# A minibinder on the helices of phosphoglycolate phosphatase

The starting design is a 65-residue minibinder that lays two helices against a mostly helical patch of phosphoglycolate phosphatase from Burkholderiales.

Target sequence: MLRALLIDLDGTLVDTAPELALALNATLRAWQRETVDEETVRGWIGDGARALVEKAFGGPVDEAVWQHFSLVYSEVCGLHSTLFPGARELLQRLAGDGVRLAVLTNKEAAFAHRLLARHDIADLFDLLVAGDSLTVRKPDPAVAGHALAALDVPAEEAALLGDSVTDVRTARAAGLRAWIVGHGYPAGEFAGADRPDAFVGSLAEFDPRSLAGGEARRPIH

Starting binder: MSAREKVLNIIYEIAKKANKSDEEYLKRLLIYAAEMKGLPVKDPEKDGDELYKEYLEYKKEKDAQ

On the binder's first helix, I14 rests against target A64, Q67 and H68, K17 forms a salt bridge with target D62, and A18 meets target W31. The second helix brings Y25 and L29 to target H68, and Y32, A33 and M36 to target L71.

All structures, and all judgments of whether binding strengthens, weakens or holds, are computed rather than measured. Each mutant is built from and compared with the best design so far, called the parent.

## The two contact helices

What happens with I14→L/A18→S/L29→F? In the parent, I14 lies against target A64, Q67 and H68, A18 against target W31, and L29 against target H68. Predicted affinity falls sharply, and the mutant cannot be placed reliably on the target. Reshaping two hydrophobic side chains around the same histidine may spoil the fit, although the polar serine could also be responsible.

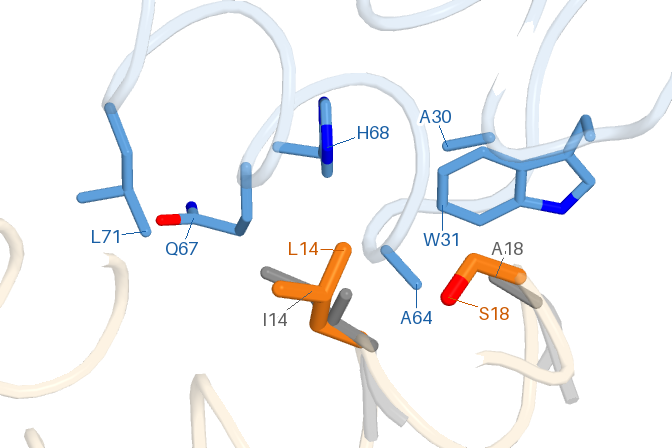
I14→L and A18→S overlaid on the parent's pose, with old side chains gray, new ones orange, and target residues, including W31, Q67 and H68, blue. These views use one predicted model apiece and draw its polar contacts as dashes; the discussion ignores those that don't recur across predictions.

How does A18→I/L29→Q/Y32→R fare? A18 touches target W31, L29 touches target H68, and Y32 covers target L71 and E75. This mutant ranks far worse, with no dependable binding geometry. Arginine could in principle pair with the target's glutamate, but any such benefit may be outweighed by lost hydrophobic packing or crowding at position 18.

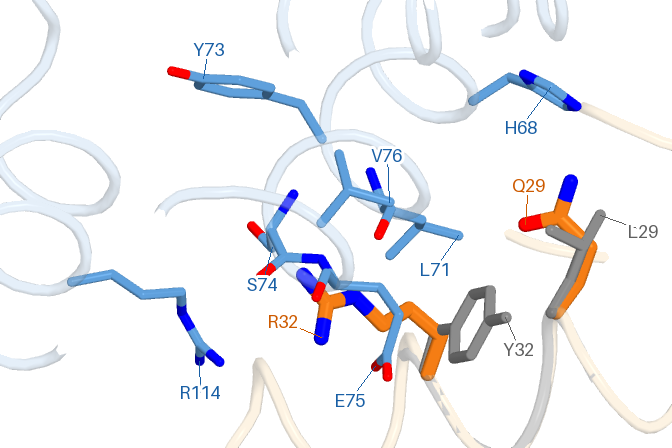
Y32→R and L29→Q on the parent's pose, near target H68, L71 and E75.

What does K17→L do on its own? The lysine packs against target D62 and A64 and forms a salt bridge with that aspartate. Predicted affinity falls a long way, and the binder's position becomes uncertain. Leucine keeps a hydrocarbon surface but has no charge, so losing the salt bridge is a plausible cause.

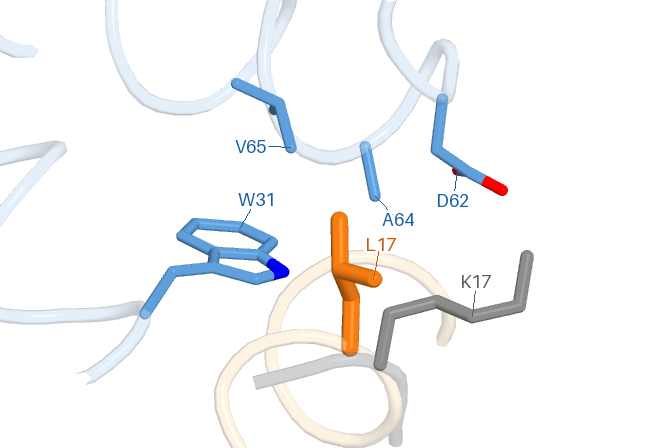
K17→L on the parent's pose, beside target W31, D62 and A64.

## In and around the binding face

What about K42→P, at a loop residue with no lasting contact with the target? The mutant ranks far worse and yields no trustworthy complex. Interface contacts do not explain this. Proline restricts the backbone and removes an amide hydrogen, so it may disturb the binder's own fold.

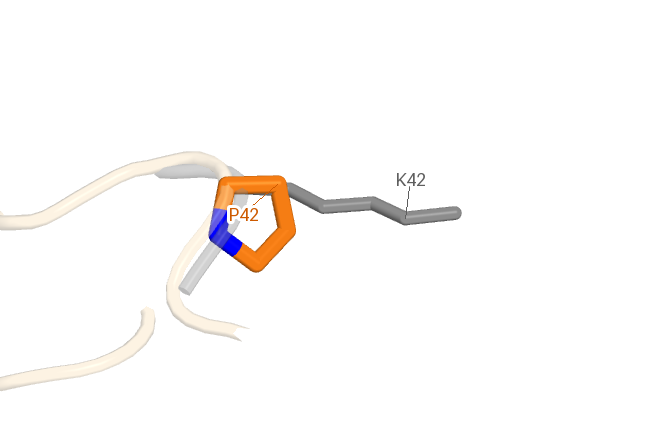
K42→P on the parent's pose, with no target residue close enough to draw.

How does the first helix respond to E13→Q/I14→V/A18→R? E13 only grazes target A64, I14 sits against target A64, Q67 and H68, and A18 meets target W31. Predicted affinity falls steeply, leaving the new contacts unclear. Valine may underfill the isoleucine's space, and arginine may be too large for the alanine's, but the three effects cannot be separated.

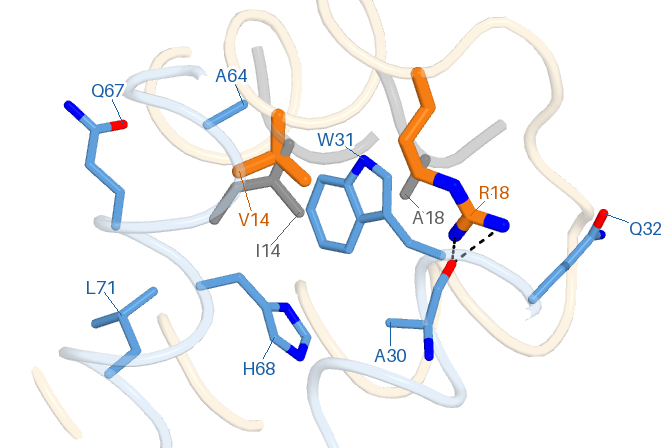
I14→V and A18→R, with target W31, A64, Q67 and H68.

Does V7→A make a difference? This first-helix valine has no consistent partner on the target. The mutant ranks far below the parent, without a well-defined docking position. No lost target contact accounts for that, though the smaller alanine might loosen packing within the binder.

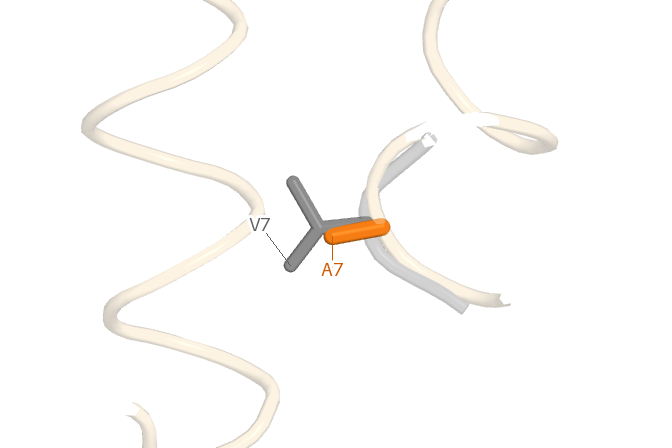
V7→A, with no target residue near enough to show.

What comes of E13→D/L29→I/E35→I? E13 brushes target A64, L29 leans on target H68, and E35 lies near another negative charge, target E75. The result is a large fall in predicted affinity and an unresolved interface. Removing charge repulsion ought to help, but aspartate and the β-branched isoleucine generally suit helices less well than the residues they replace, which may cost more.

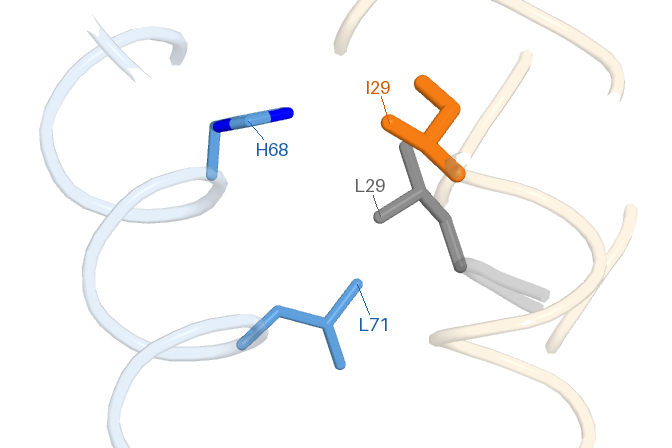
L29→I beside target H68 and L71.

Where does I11→V leave the design? The isoleucine makes only glancing contact with target L71, and valine is one carbon smaller. The mutant ranks far worse, and its placement is unreliable. So light a contact hardly explains the change, and I11 may instead help hold the binder's helices together.

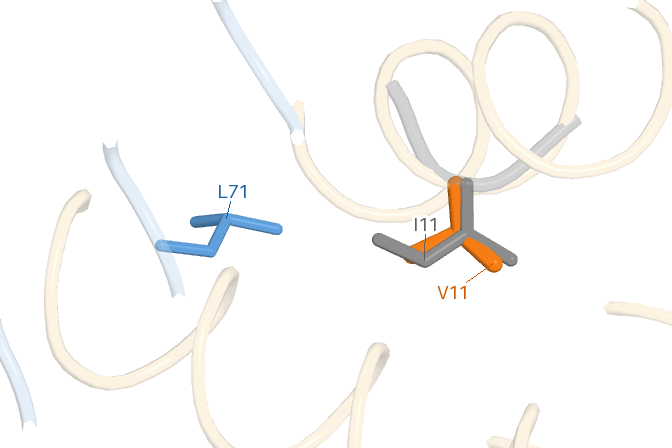
I11→V on the parent's pose, next to target L71.

And S2→T, in the loop at the binder's N-terminus? The serine has no sustained contact with the target. Predicted affinity rises, and this mutant becomes the parent. Threonine makes no lasting contact either, so the interface offers no explanation. An effect on how the first helix begins is possible.

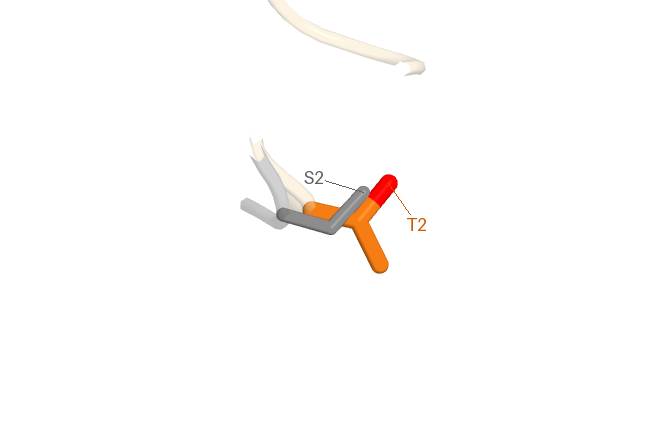
S2→T, with no target residue within drawing range.

## Around target L71 and E75

With T2 carried forward, what does Y32→Q bring? In this parent, the tyrosine lies across target L71, V72 and E75. Predicted affinity stays about level, so the parent keeps Y32. The glutamine touches target L71, S74 and E75, while binder R28 gains a salt bridge to target E75 and binder E35 is no longer close to that acid. Binder Y25 adds packing against target H68, and binder K17 trades target A64 for W31. Better charge pairing may offset the loss of the aromatic ring.

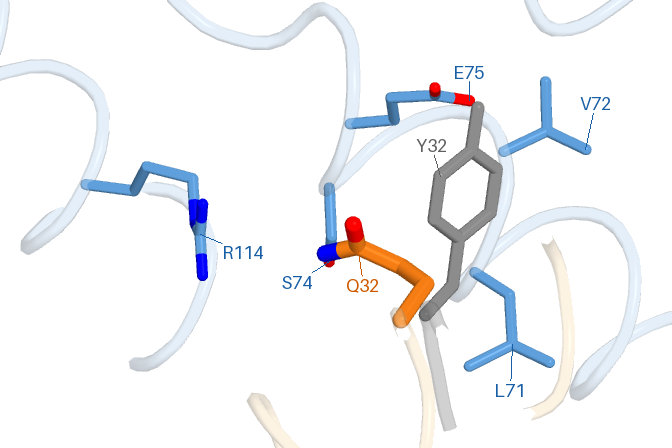
Y32→Q among target L71, V72, S74 and E75.

What follows from T2→S/I11→L/E13→Q? T2 has no regular target contact, while I11 and E13 just reach target L71 and A64, respectively. The mutant ranks far worse, and no convincing complex emerges. It undoes the earlier gain at position 2, but either first-helix edit could add to the loss.

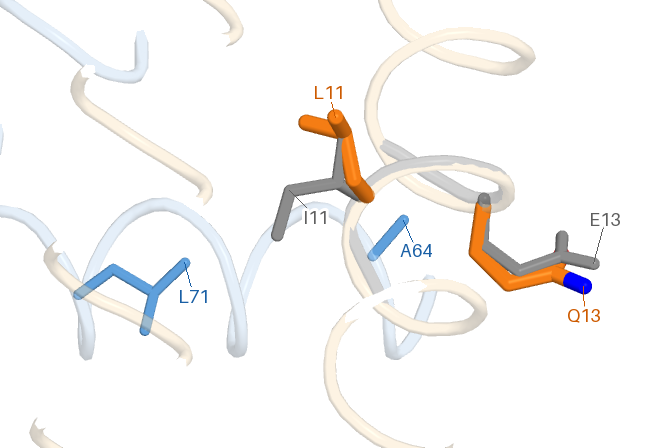
E13→Q and I11→L on the parent's pose, with target A64 and L71.

## The first helix, along target A64 and Q67

What does E13→Q do alone? The glutamate only skims target A64. Predicted affinity falls sharply, with no clear bound arrangement, so this edit could suffice to explain the previous result. The faint contact does not say why. Glutamate's charge and reach may stabilize the binder's helix, which would also fit the poor showing of the mutant carrying the shorter aspartate.

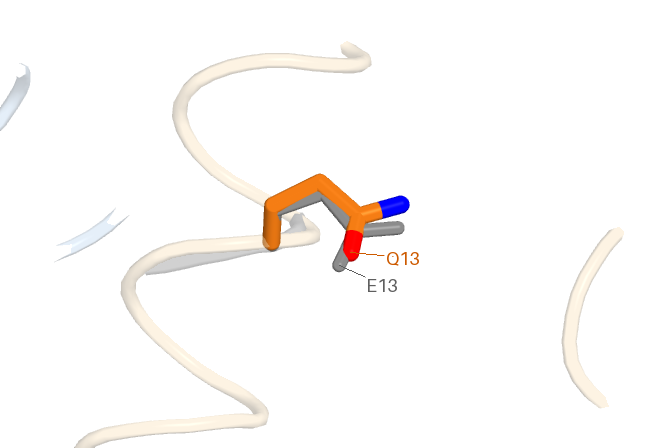
E13→Q on the parent's pose, with no target residue close enough to appear.

How does I10→Q compare with the parent, where the isoleucine presses against target Q67? It ranks far worse, and its contacts cannot be assigned with confidence. Although the target's glutamine has a polar tip, its carbon stem can support hydrophobic packing. A flexible, polar replacement on the binder probably serves that role less well.

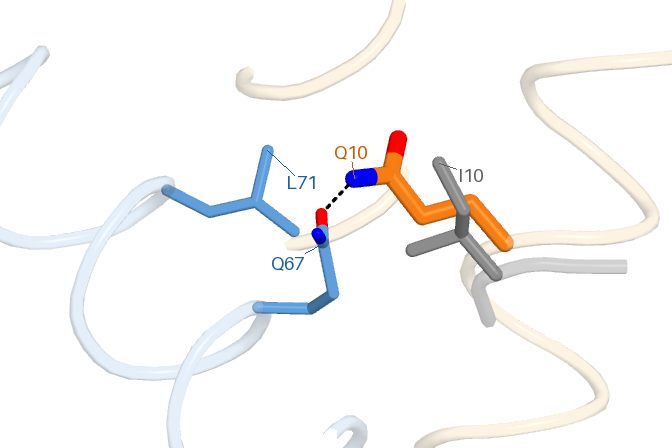
I10→Q near target Q67 and L71.

What is the effect of I14→M/K17→F/A18→Y? I14 contacts target A64, Q67 and H68, K17 pairs with target D62 and touches target A64, and A18 sits against target W31. Predicted affinity falls heavily, and the binder has no settled position. The salt bridge is necessarily lost, as with K17→L, and two new rings may crowd this end of the helix.

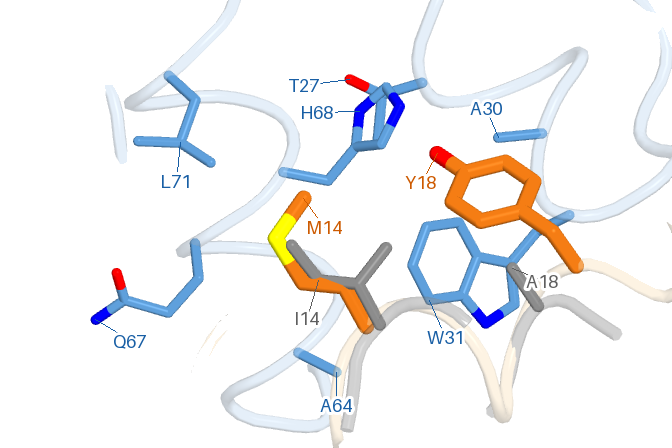
I14→M and A18→Y on the parent's pose, facing target W31, A64, Q67 and H68.

## The second helix and the approach to it

How does A18→Y/Y25→D/A33→S turn out? The alanines at 18 and 33 meet target W31 and L71, respectively, and Y25 donates or accepts a hydrogen bond with target H68. This combination ranks far worse and gives no reliable model of the interface. Aspartate is probably too short to reproduce the tyrosine's bond, though either alanine edit could matter too.

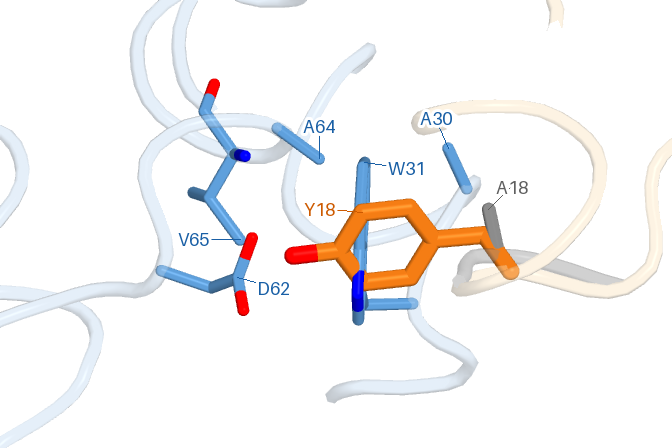
A18→Y on the parent's pose, near target A30, W31 and D62.

What about L29→V/A33→Q/M36→V? L29 rests on target H68, A33 on target L71, and M36 on target S70 and L71. Predicted affinity falls far below the parent's, and the docking is uncertain. Shortening two side chains while enlarging the one between them may break up a matched surface, and the valines may also weaken the helix.

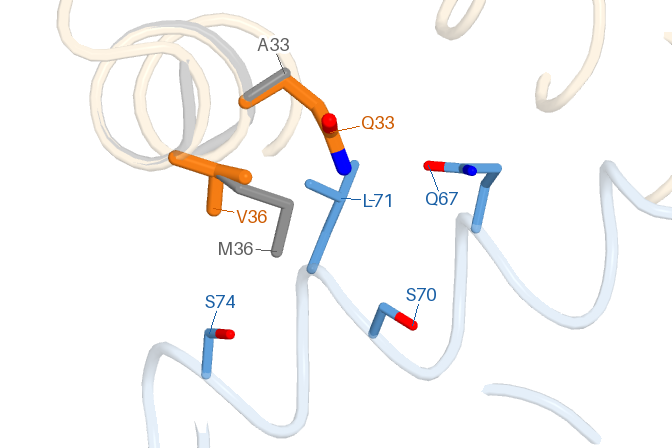
M36→V and A33→Q on the parent's pose, with target Q67, S70, L71 and S74.

What happens with K20→I/Y32→Q/E35→L? The loop residue K20 touches target A30, Y32 covers target L71, V72 and E75, and E35 sits near the like charge of target E75. The mutant ranks better, and all three edits are kept.

I20 now grazes target H68, Q32 packs against target L71 and E75, and L35 has no persistent target contact. Binder R28 gains a salt bridge to target E75, binder M36 reaches target S74, and binder K17 shifts its packing from target A64 to W31. Relief of charge repulsion is a plausible contributor. However, Y32→Q alone produces the same bridge and also clears the like-charge contact without a gain, so the other edits probably add something these contacts do not capture.

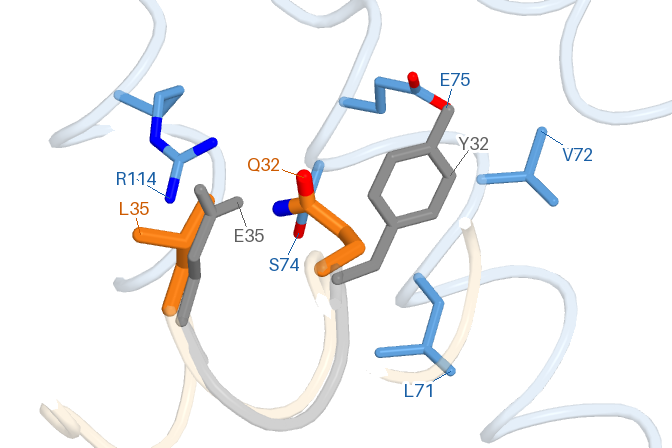
Y32→Q and E35→L, with target L71, S74, E75 and R114.

## What this target wants from a binder

The best design overall carries S2→T/K20→I/Y32→Q/E35→L. It ranks far better than the start, and its interface is predicted with confidence.

Final binder: MTAREKVLNIIYEIAKKANISDEEYLKRLLIQAALMKGLPVKDPEKDGDELYKEYLEYKKEKDAQ

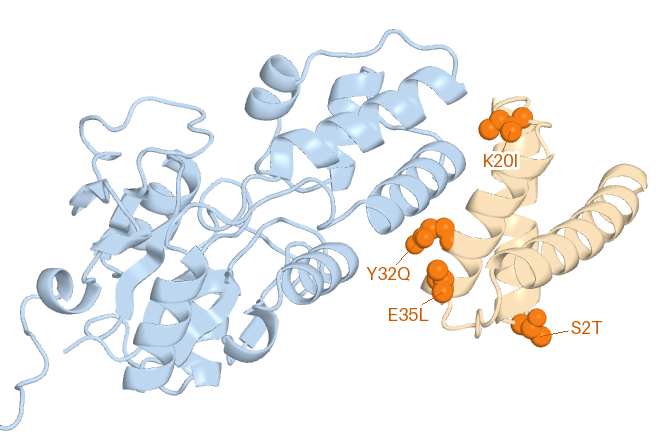
The whole final complex, with the target pale blue, the binder pale orange, and side chains that differ from the start as orange spheres.

On the binder's first helix, the predictions favor isoleucine at 10 against target Q67 and a positive lysine at 17 beside target D62, both supported by single edits. They also favor keeping the hydrophobic I14 against target A64, Q67 and H68, and the small A18 against target W31, although these positions change only in combinations.

On the second helix, the favored design meets target H68 with a hydrogen bond from Y25 and surrounds target L71 with nonpolar L29, A33 and M36. That evidence also comes from combined edits. Position 32 accepts tyrosine or glutamine. Near target E75, the best arrangement has a positive R28 and an uncharged residue at 35.

The predictions argue against removing the charge at binder position 17 or making position 10 polar, and more tentatively against bulk at 18. They also favor leaving binder V7, I11, E13 and K42 in place: these residues touch the target lightly or not at all, yet a single edit at each sharply lowers predicted affinity.